# Shaping a minibinder against a putative quinol monooxygenase

The surface this binder covers is mostly β-sheet, with exposed backbone along its edges and hydrophobic side chains scattered among charged ones. It belongs to a putative quinol monooxygenase from Aquipuribacter, and the sequence may represent just one domain.

Target: MTDPSTAPAGPSQSVVLVVEFTARPDTVDELRERLLELTRLTRSEDGCLRYDLHTDAHDPLRLVFVEEWATAEAHAAHDRTPWVGSFREHRARLLAEDGLRRLDLARLEP

Starting minibinder, 91 residues: MTIYEKFYKIAEKEAKEVFKKMKNAKLLKIDSIITKQNGINVYNFGVDFSALNKKTGKIEKDRVSILLWKDKKGKIRMMTLLSIEAPNFLN

Folding the sequences together gives this model.
């Protein structure tokens, strides 16, 4: 299922993402370094409100982005950057089996 | 007890377990954002703290993020997320 549109949120709604990468033991250091470089590049993009790399307190092989983008359009533009493309060329080699999990979140008001 | 109240207690307990691995840790604030993914509410508890940063020798602030949700099978799932600077606070 592909959703190329920016619906249903209006153009002012932020987009929140949690993206989980699980490395193999022999690749975790390279994965971390590549994700830190991705962080540096991504934080300069228009509409990037948050792009923070974390480690899981209980699994040192798991690295997790928490991202916030001003609009779905800003996130879509990010997804098309050369540095995201470059990272994706390496991704399969660096991850454990089923090592990519993404939560595309809609923000709810209390 | 609501699911929010239950998850808040779990997140607070988890944060305190993380703080036991630090020196002079003090819980400053817990806030939350509820998000949804494929019909599942995901609770993100942000726990602001101060503790000794061993690299700088100073009491400094950082944040632990604790995500909680029930998966499709009803199992409670949790992620405990530390900043990349977190090794500077850990014993």
């Amino acid at each position: 299922m592909t959703d190329p549109s920016t619906a249903p949120a209006g153009p002012s709604q932020s987009v929140v993402l949690v993206v989980e990468f699980t490395a193999r033991p022999d690749t975790v250091d390279e994965l971390r370094e590549r994700l830190l470089e991705l962080t540096r590049l991504t934080r300069s993009e228009d509409g990037c409100l948050r792009y923070d790399l974390h480690t899981d307190a209980h699994d040192p092989l798991r690295l997790v982005f928490v991202e916030e983008w001003a609009t779905a359009e800003a996130h879509a533009a990010h997804d098309r950057t050369p540095w995201v493309g470059s990272f994706r060329e390496h991704r399969a080699r660096l991850l454990a089996e089923d090592g990519l999990r993404r939560l595309d979140l809609a923000r709810l008001e209390p | 007890m609501t699911i929010y109240e239950k998850f808040y207690k779990i997140a607070e307990k988890e944060a305190k377990e993380v703080f036991k691995k630090m020196k002079n840790a003090k819980l400053l604030k817990i806030d939350s954002i509820i998000t949804k993914q494929n019909g599942i509410n995901v609770y993100n508890f942000g726990v602001d703290f101060s503790a000794l940063n061993k690299k700088t020798g100073k009491i400094e602030k950082d944040r632990v993020s604790i995500l909680l949700w029930k998966d499709k099978k009803g199992k409670i799932r949790m992620m405990t997320l530390l900043s990349i600077e977190a090794p500077n606070f850990l014993n």

All structures here are computed, as is every verdict on whether binding rises, falls or holds; nothing is measured. Each candidate is compared with the template, the best design so far. Mutations are always in the binder.

## The two sheet edges

The binder's first strand runs along target A106 to L108, while its fourth pairs with target T55 and A57.

We begin with T35E/N44L. T35 lies against target L105, A106 and R107, and N44 has no steady contact. The way I see it, the pair is a large predicted gain for binding, and it becomes the template. E35 keeps those neighbours and hydrogen-bonds to the target's R107 backbone, while L44 grazes target V66. Either could be responsible.

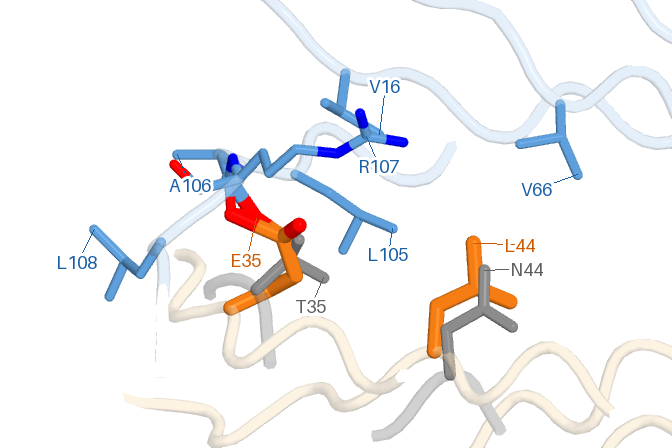
T35E/N44L near target V66 and L105 to L108, with old side chains gray, new ones orange and target residues blue. Each close-up shows one of several predicted models, with close polar atoms joined by dashes; the text counts only contacts that most of the models share.

Next is S65N/T80K/L82I. S65 brushes target H54, while T80 and L82 make backbone bonds to target A57 and T55. This variant shows much poorer predicted binding. Those bonds survive and N65 hydrogen-bonds to target H54, but the pose shifts and binder E14 and Q37 lose hydrogen bonds, which may outweigh the addition.

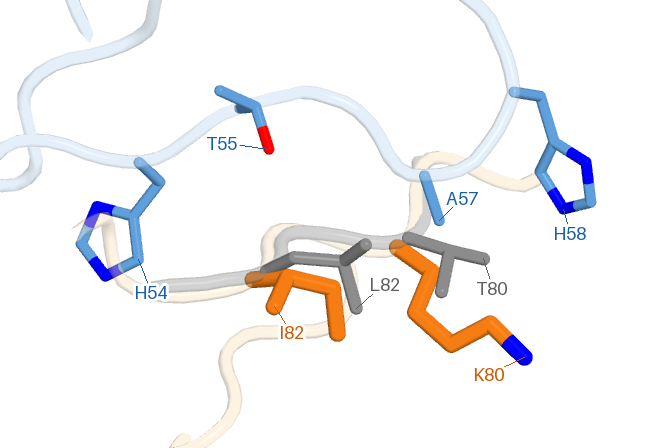
T80K/L82I beside target H54, T55, A57 and H58.

I34M/S65Y changes that serine along with I34, which rests on target L108 and bonds to its backbone. Given these mutations, the model expects improved binding, and both are carried forward. In a shifted pose, M34 meets target V16 and R107, and Y65 covers target H54 and V66 and hydrogen-bonds to R50. Binder L44 now reaches target V18 and L105, so fuller coverage of the sheet is a plausible cause.

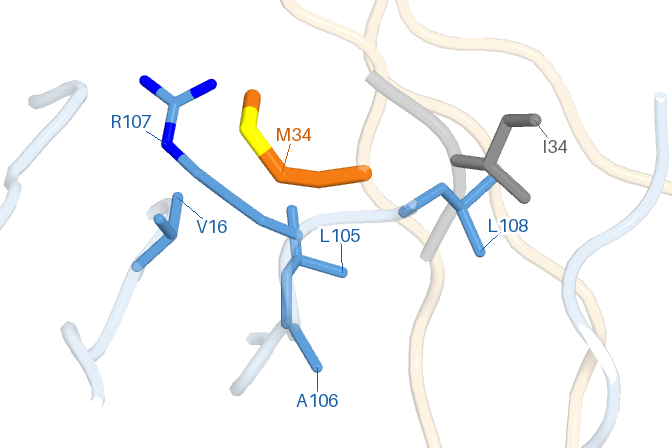
I34M with target V16 and L105 to L108.

In E5Y/R63W/L82W, E5 has no steady contact, R63 sits near the like charge of target R50, and L82 pairs with target T55 and touches A57. The variant behaves as a badly compromised binder in the prediction. Y5 finds no partner, W63 only skims target H54, and W82 keeps the backbone bond. Binder L44 loses target V18, but the contacts hardly explain so large a drop.

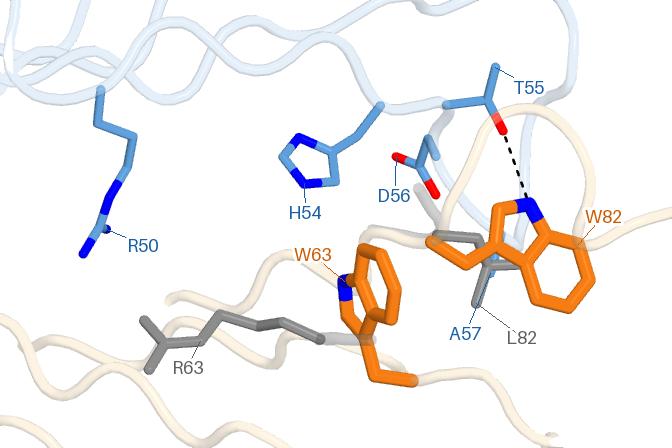
R63W/L82W near target R50 and H54 to A57.

M34V/T80D/L82I alters M34, lying against target V16 and R107, and both residues paired with target T55 and A57. I read it as a large predicted loss. D80 adds a hydrogen bond to target H58, but V34 makes only glancing contacts. L82I has now featured in two steep declines, so β-branching may be unwelcome there, though it is never tested alone.

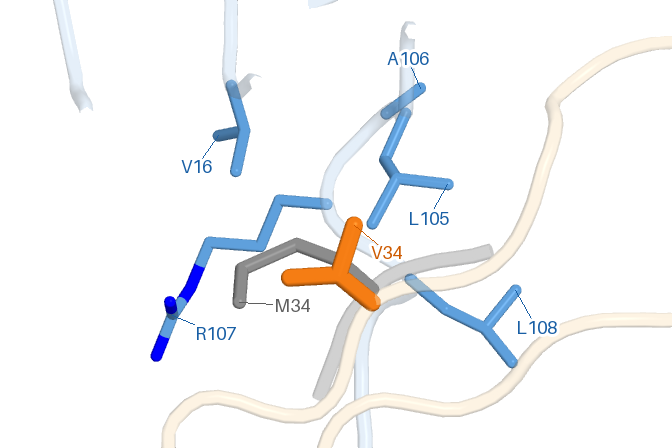
M34V with target V16 and L105 to L108.

## The patch around target L105

M34I/V42K/L44N changes M34 again, together with V42, which grazes target L103 and L105, and L44, which rests on target V18 and L105. Computed binding is much poorer. I34 returns to target L108, K42 skims L103, and N44 makes only faint contacts. I suspect a polar amide is a poor substitute for leucine on this hydrophobic patch.

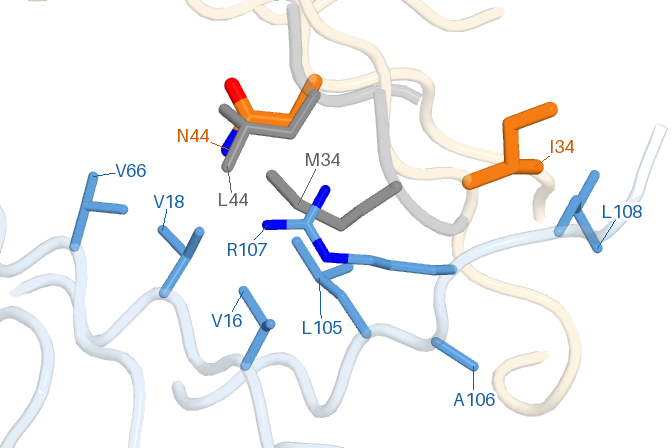
M34I/L44N near target V16, V18, V66 and L105 to L108.

I33Y/M34I/V42K repeats two of those mutations, keeps L44, and replaces I33, which pairs with target L108. The model expects improved binding, and this becomes the template. Y33 spreads across target V16 and L105 to R107, hydrogen-bonding to R107. K42 touches target L103 despite nearby R101. Binder S32, I34 and K36 now pair with target L108, A106 and D104, and this extended backbone ladder probably helps. The previous decline therefore points to L44N, the absence of Y33, or both.

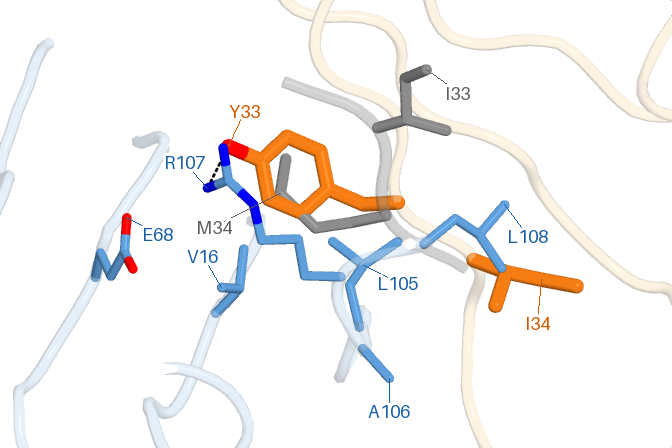
I33Y/M34I with target V16, E68 and L105 to L108.

## The face around target V64

In E35K/L67A/L81M, E35 lightly contacts target L103 to L105, L67 rests on L103, and L81 sits against target H54, D56 and V64. The variant behaves as a weaker predicted binder. K35 reaches target L103, but A67 has no steady contact and M81 loses target D56. Thinner packing may be the cost.

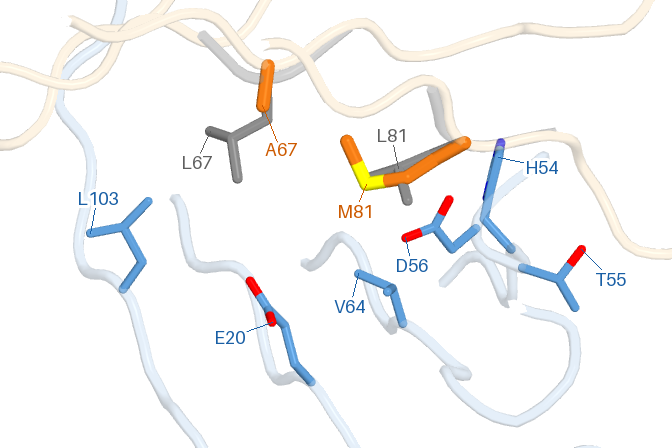
L67A/L81M near target E20, H54, D56, V64 and L103.

E14Q/L81K changes the same leucine and E14, which now has no steady partner. This one is a predicted loss. Q14 stays free, and K81 forms salt bridges with target E20 and D56, but binder Y65 loses its bond to target R50 and binder M79 leaves target D56 and R62. The bridges may not repay partly burying a charge.

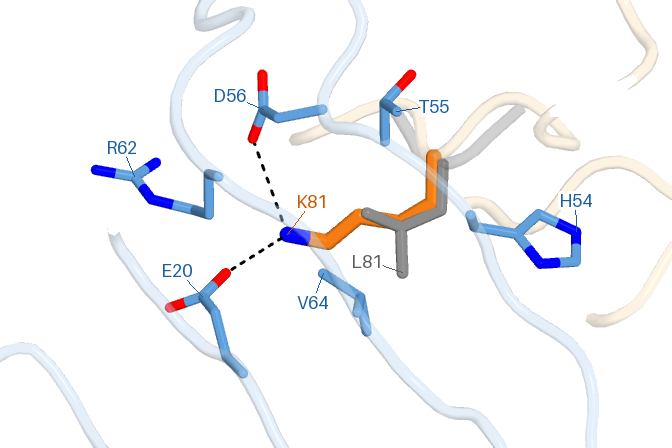
L81K among target E20, H54, D56, R62 and V64.

## The ladder along target D104 to L108

K36R/S83L replaces K36, which pairs with target D104 and touches L105 and A106, and S83, which brushes target L53 and H54. It shows poorer modelled binding. L83 settles against target D52 and H54, but R36 merely grazes target L108. Losing that rung of the ladder is the likely problem.

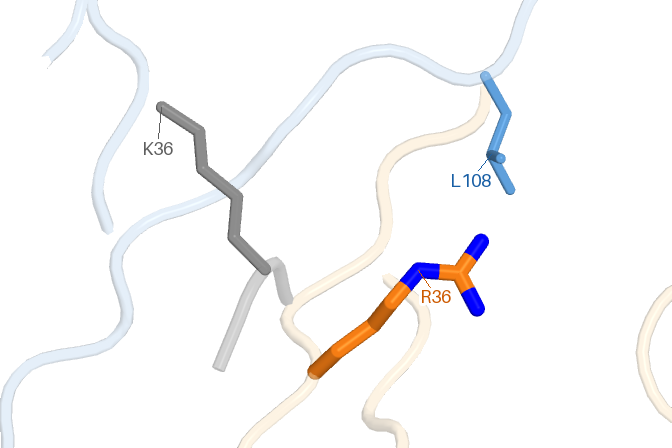
K36R near target L108, with the old binder superimposed on the new pose.

With I34Q/E35Y, I34 starts out paired with target A106 and touching L108, and E35 lies loosely over target L103 to L105. The model expects diminished binding. Q34 retains both contacts and Y35 covers target L103 and L105. However, binder K36 loses its backbone bond and binder D31 its salt bridge to target R107, suggesting a less well seated strand.

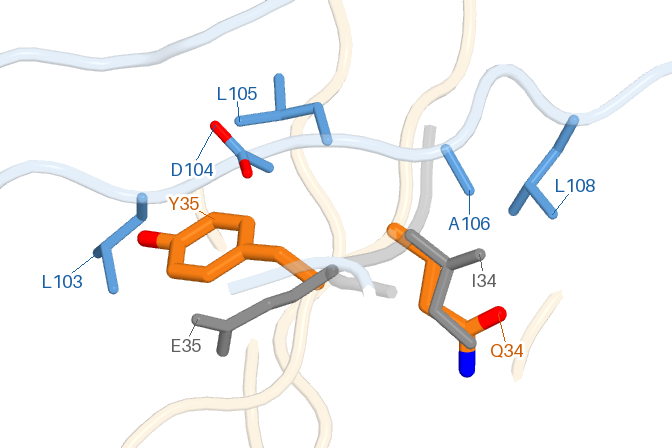
I34Q/E35Y along target L103 to A106 and L108.

## Over target H54 and V66

Y65V/L82Y removes the tyrosine bonded to target R50 and the leucine beside target T55 and A57. In the prediction, it behaves as the template's equal, and the template stays. V65 still covers target H54 and V66, and Y82 keeps the leucine's contacts. The R50 bond looks dispensable.

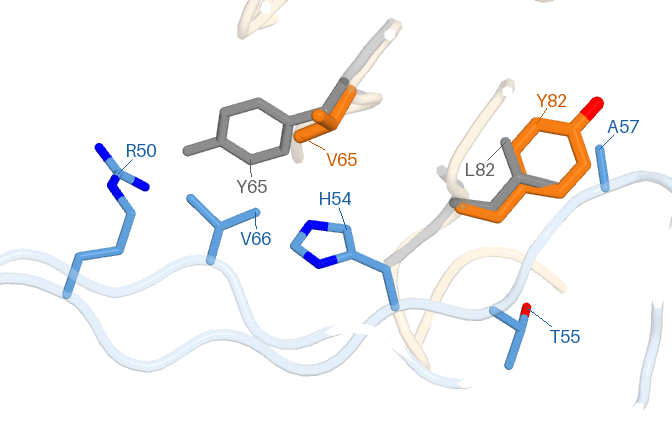
Y65V/L82Y with target R50, H54, T55, A57 and V66.

Y65I/L67I changes the same tyrosine and L67, which rests on target L103. I take it as a non-event for predicted binding. I65 holds target H54 and V66, while I67 keeps a light touch on L103. Branched aliphatic side chains apparently suffice.

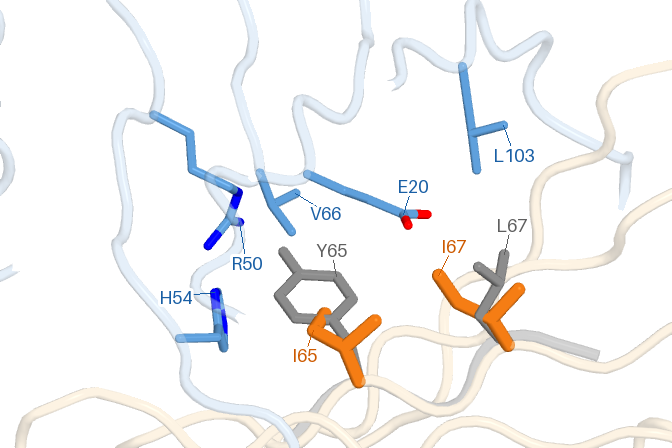
Y65I/L67I near target E20, R50, H54, V66 and L103.

Y65M/L67F revisits both positions, with the same starting contacts. This variant shows poorer predicted binding. M65 still covers target H54 and V66, but F67 trades target L103 for V18. As with A67, leaving L103 accompanies a decline, though methionine could also contribute.

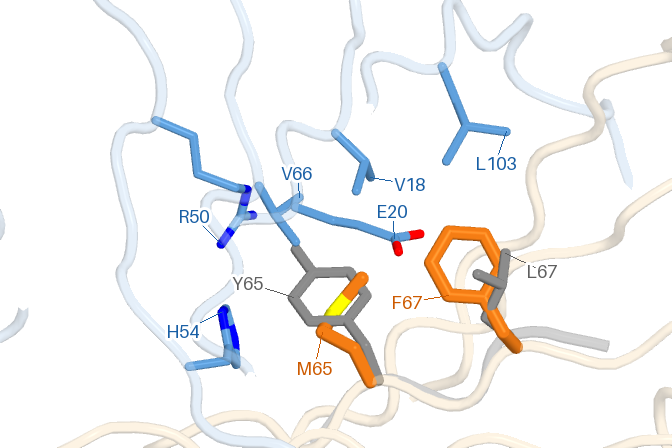
Y65M/L67F near target V18, E20, R50, H54, V66 and L103.

## Around target A106 and L108

I34N/Y43I changes two residues that lean on target L108, with I34 also bonded to A106. The model expects essentially unaltered binding. I43 loses contact, but N34 keeps both interactions, so backbone pairing seems to matter more here than a hydrophobic side chain.

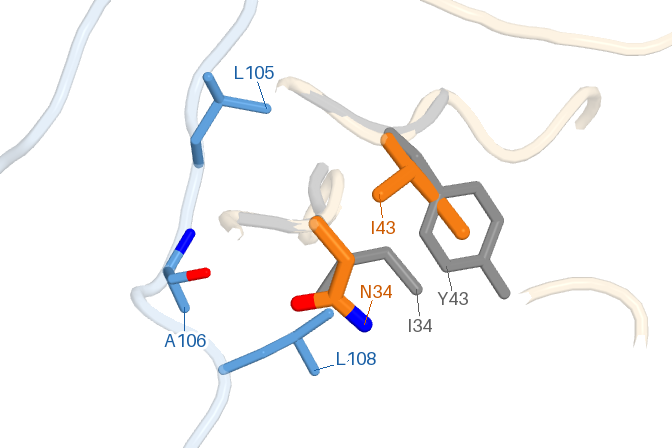
I34N/Y43I beside target L105, A106 and L108.

E35N/K36W replaces E35, loosely over target L103 to L105, and K36, paired with target D104. It behaves as a compromised binder in the model. The pose is different, with N35 against target L53 and H54 and W36 without a steady partner. Again, the original strand pairing appears disrupted.

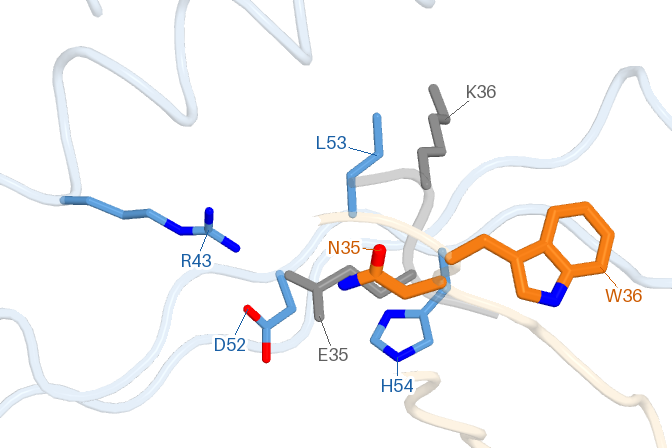
E35N/K36W near target R43, D52, L53 and H54, with the old binder superimposed on the new pose.

In Y4L/I34E, both original residues touch target L108, and I34 pairs with A106. Predicted binding is about the same, so the template stays. L4 and E34 preserve those contacts. Binder K36 loses its backbone bond while binder E35 settles onto target D104 and L105, perhaps compensating.

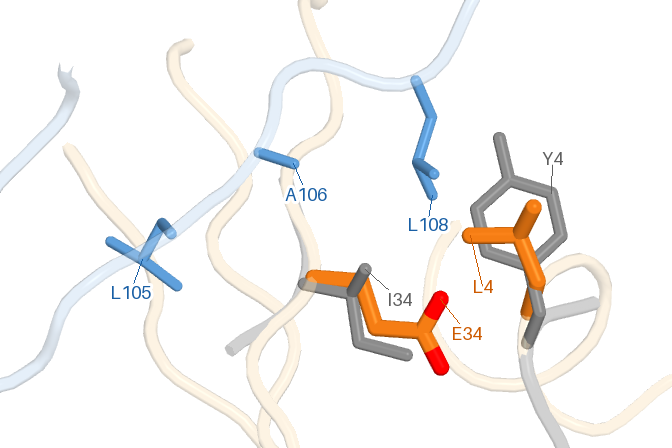
Y4L/I34E beside target L105, A106 and L108.

## The whole interface

The best design is the template established by I33Y/M34I/V42K. Relative to the start it carries I33Y/T35E/V42K/N44L/S65Y, with position 34 back at isoleucine. Its modelled interface is confident, and its predicted binding is far better than the starting design's.

Final sequence: MTIYEKFYKIAEKEAKEVFKKMKNAKLLKIDSYIEKQNGINKYLFGVDFSALNKKTGKIEKDRVYILLWKDKKGKIRMMTLLSIEAPNFLN

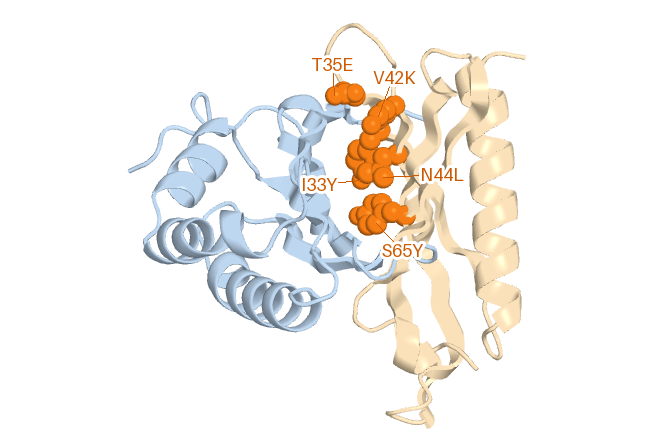
The final complex, with the target pale blue, the binder pale orange and side chains that differ from the start as orange spheres.

The predictions favor a binder that pairs with both sheet edges: positions 32, 34 and 36 with target L108, A106 and D104, and positions 80, 82 and 84 with target A57, T55 and L53. Between them, they favor tyrosine at binder 33 across target V16 and R107, leucine at 44 on target L105, leucine or isoleucine at 67 near target L103, and leucine at 81 on target V64. Binder 65 can be tyrosine, valine or isoleucine over target H54 and V66, while 34 accepts asparagine or glutamate and 82 accepts tyrosine.

They favor keeping E35 and K36 in the binder and avoiding asparagine at 44, alanine or phenylalanine at 67, lysine or methionine at 81, and isoleucine or tryptophan at 82. Every mutation is tested in combination, so these preferences are inferences. Throughout, an added hydrogen bond or salt bridge is no guarantee of a predicted gain when packing or strand pairing suffers.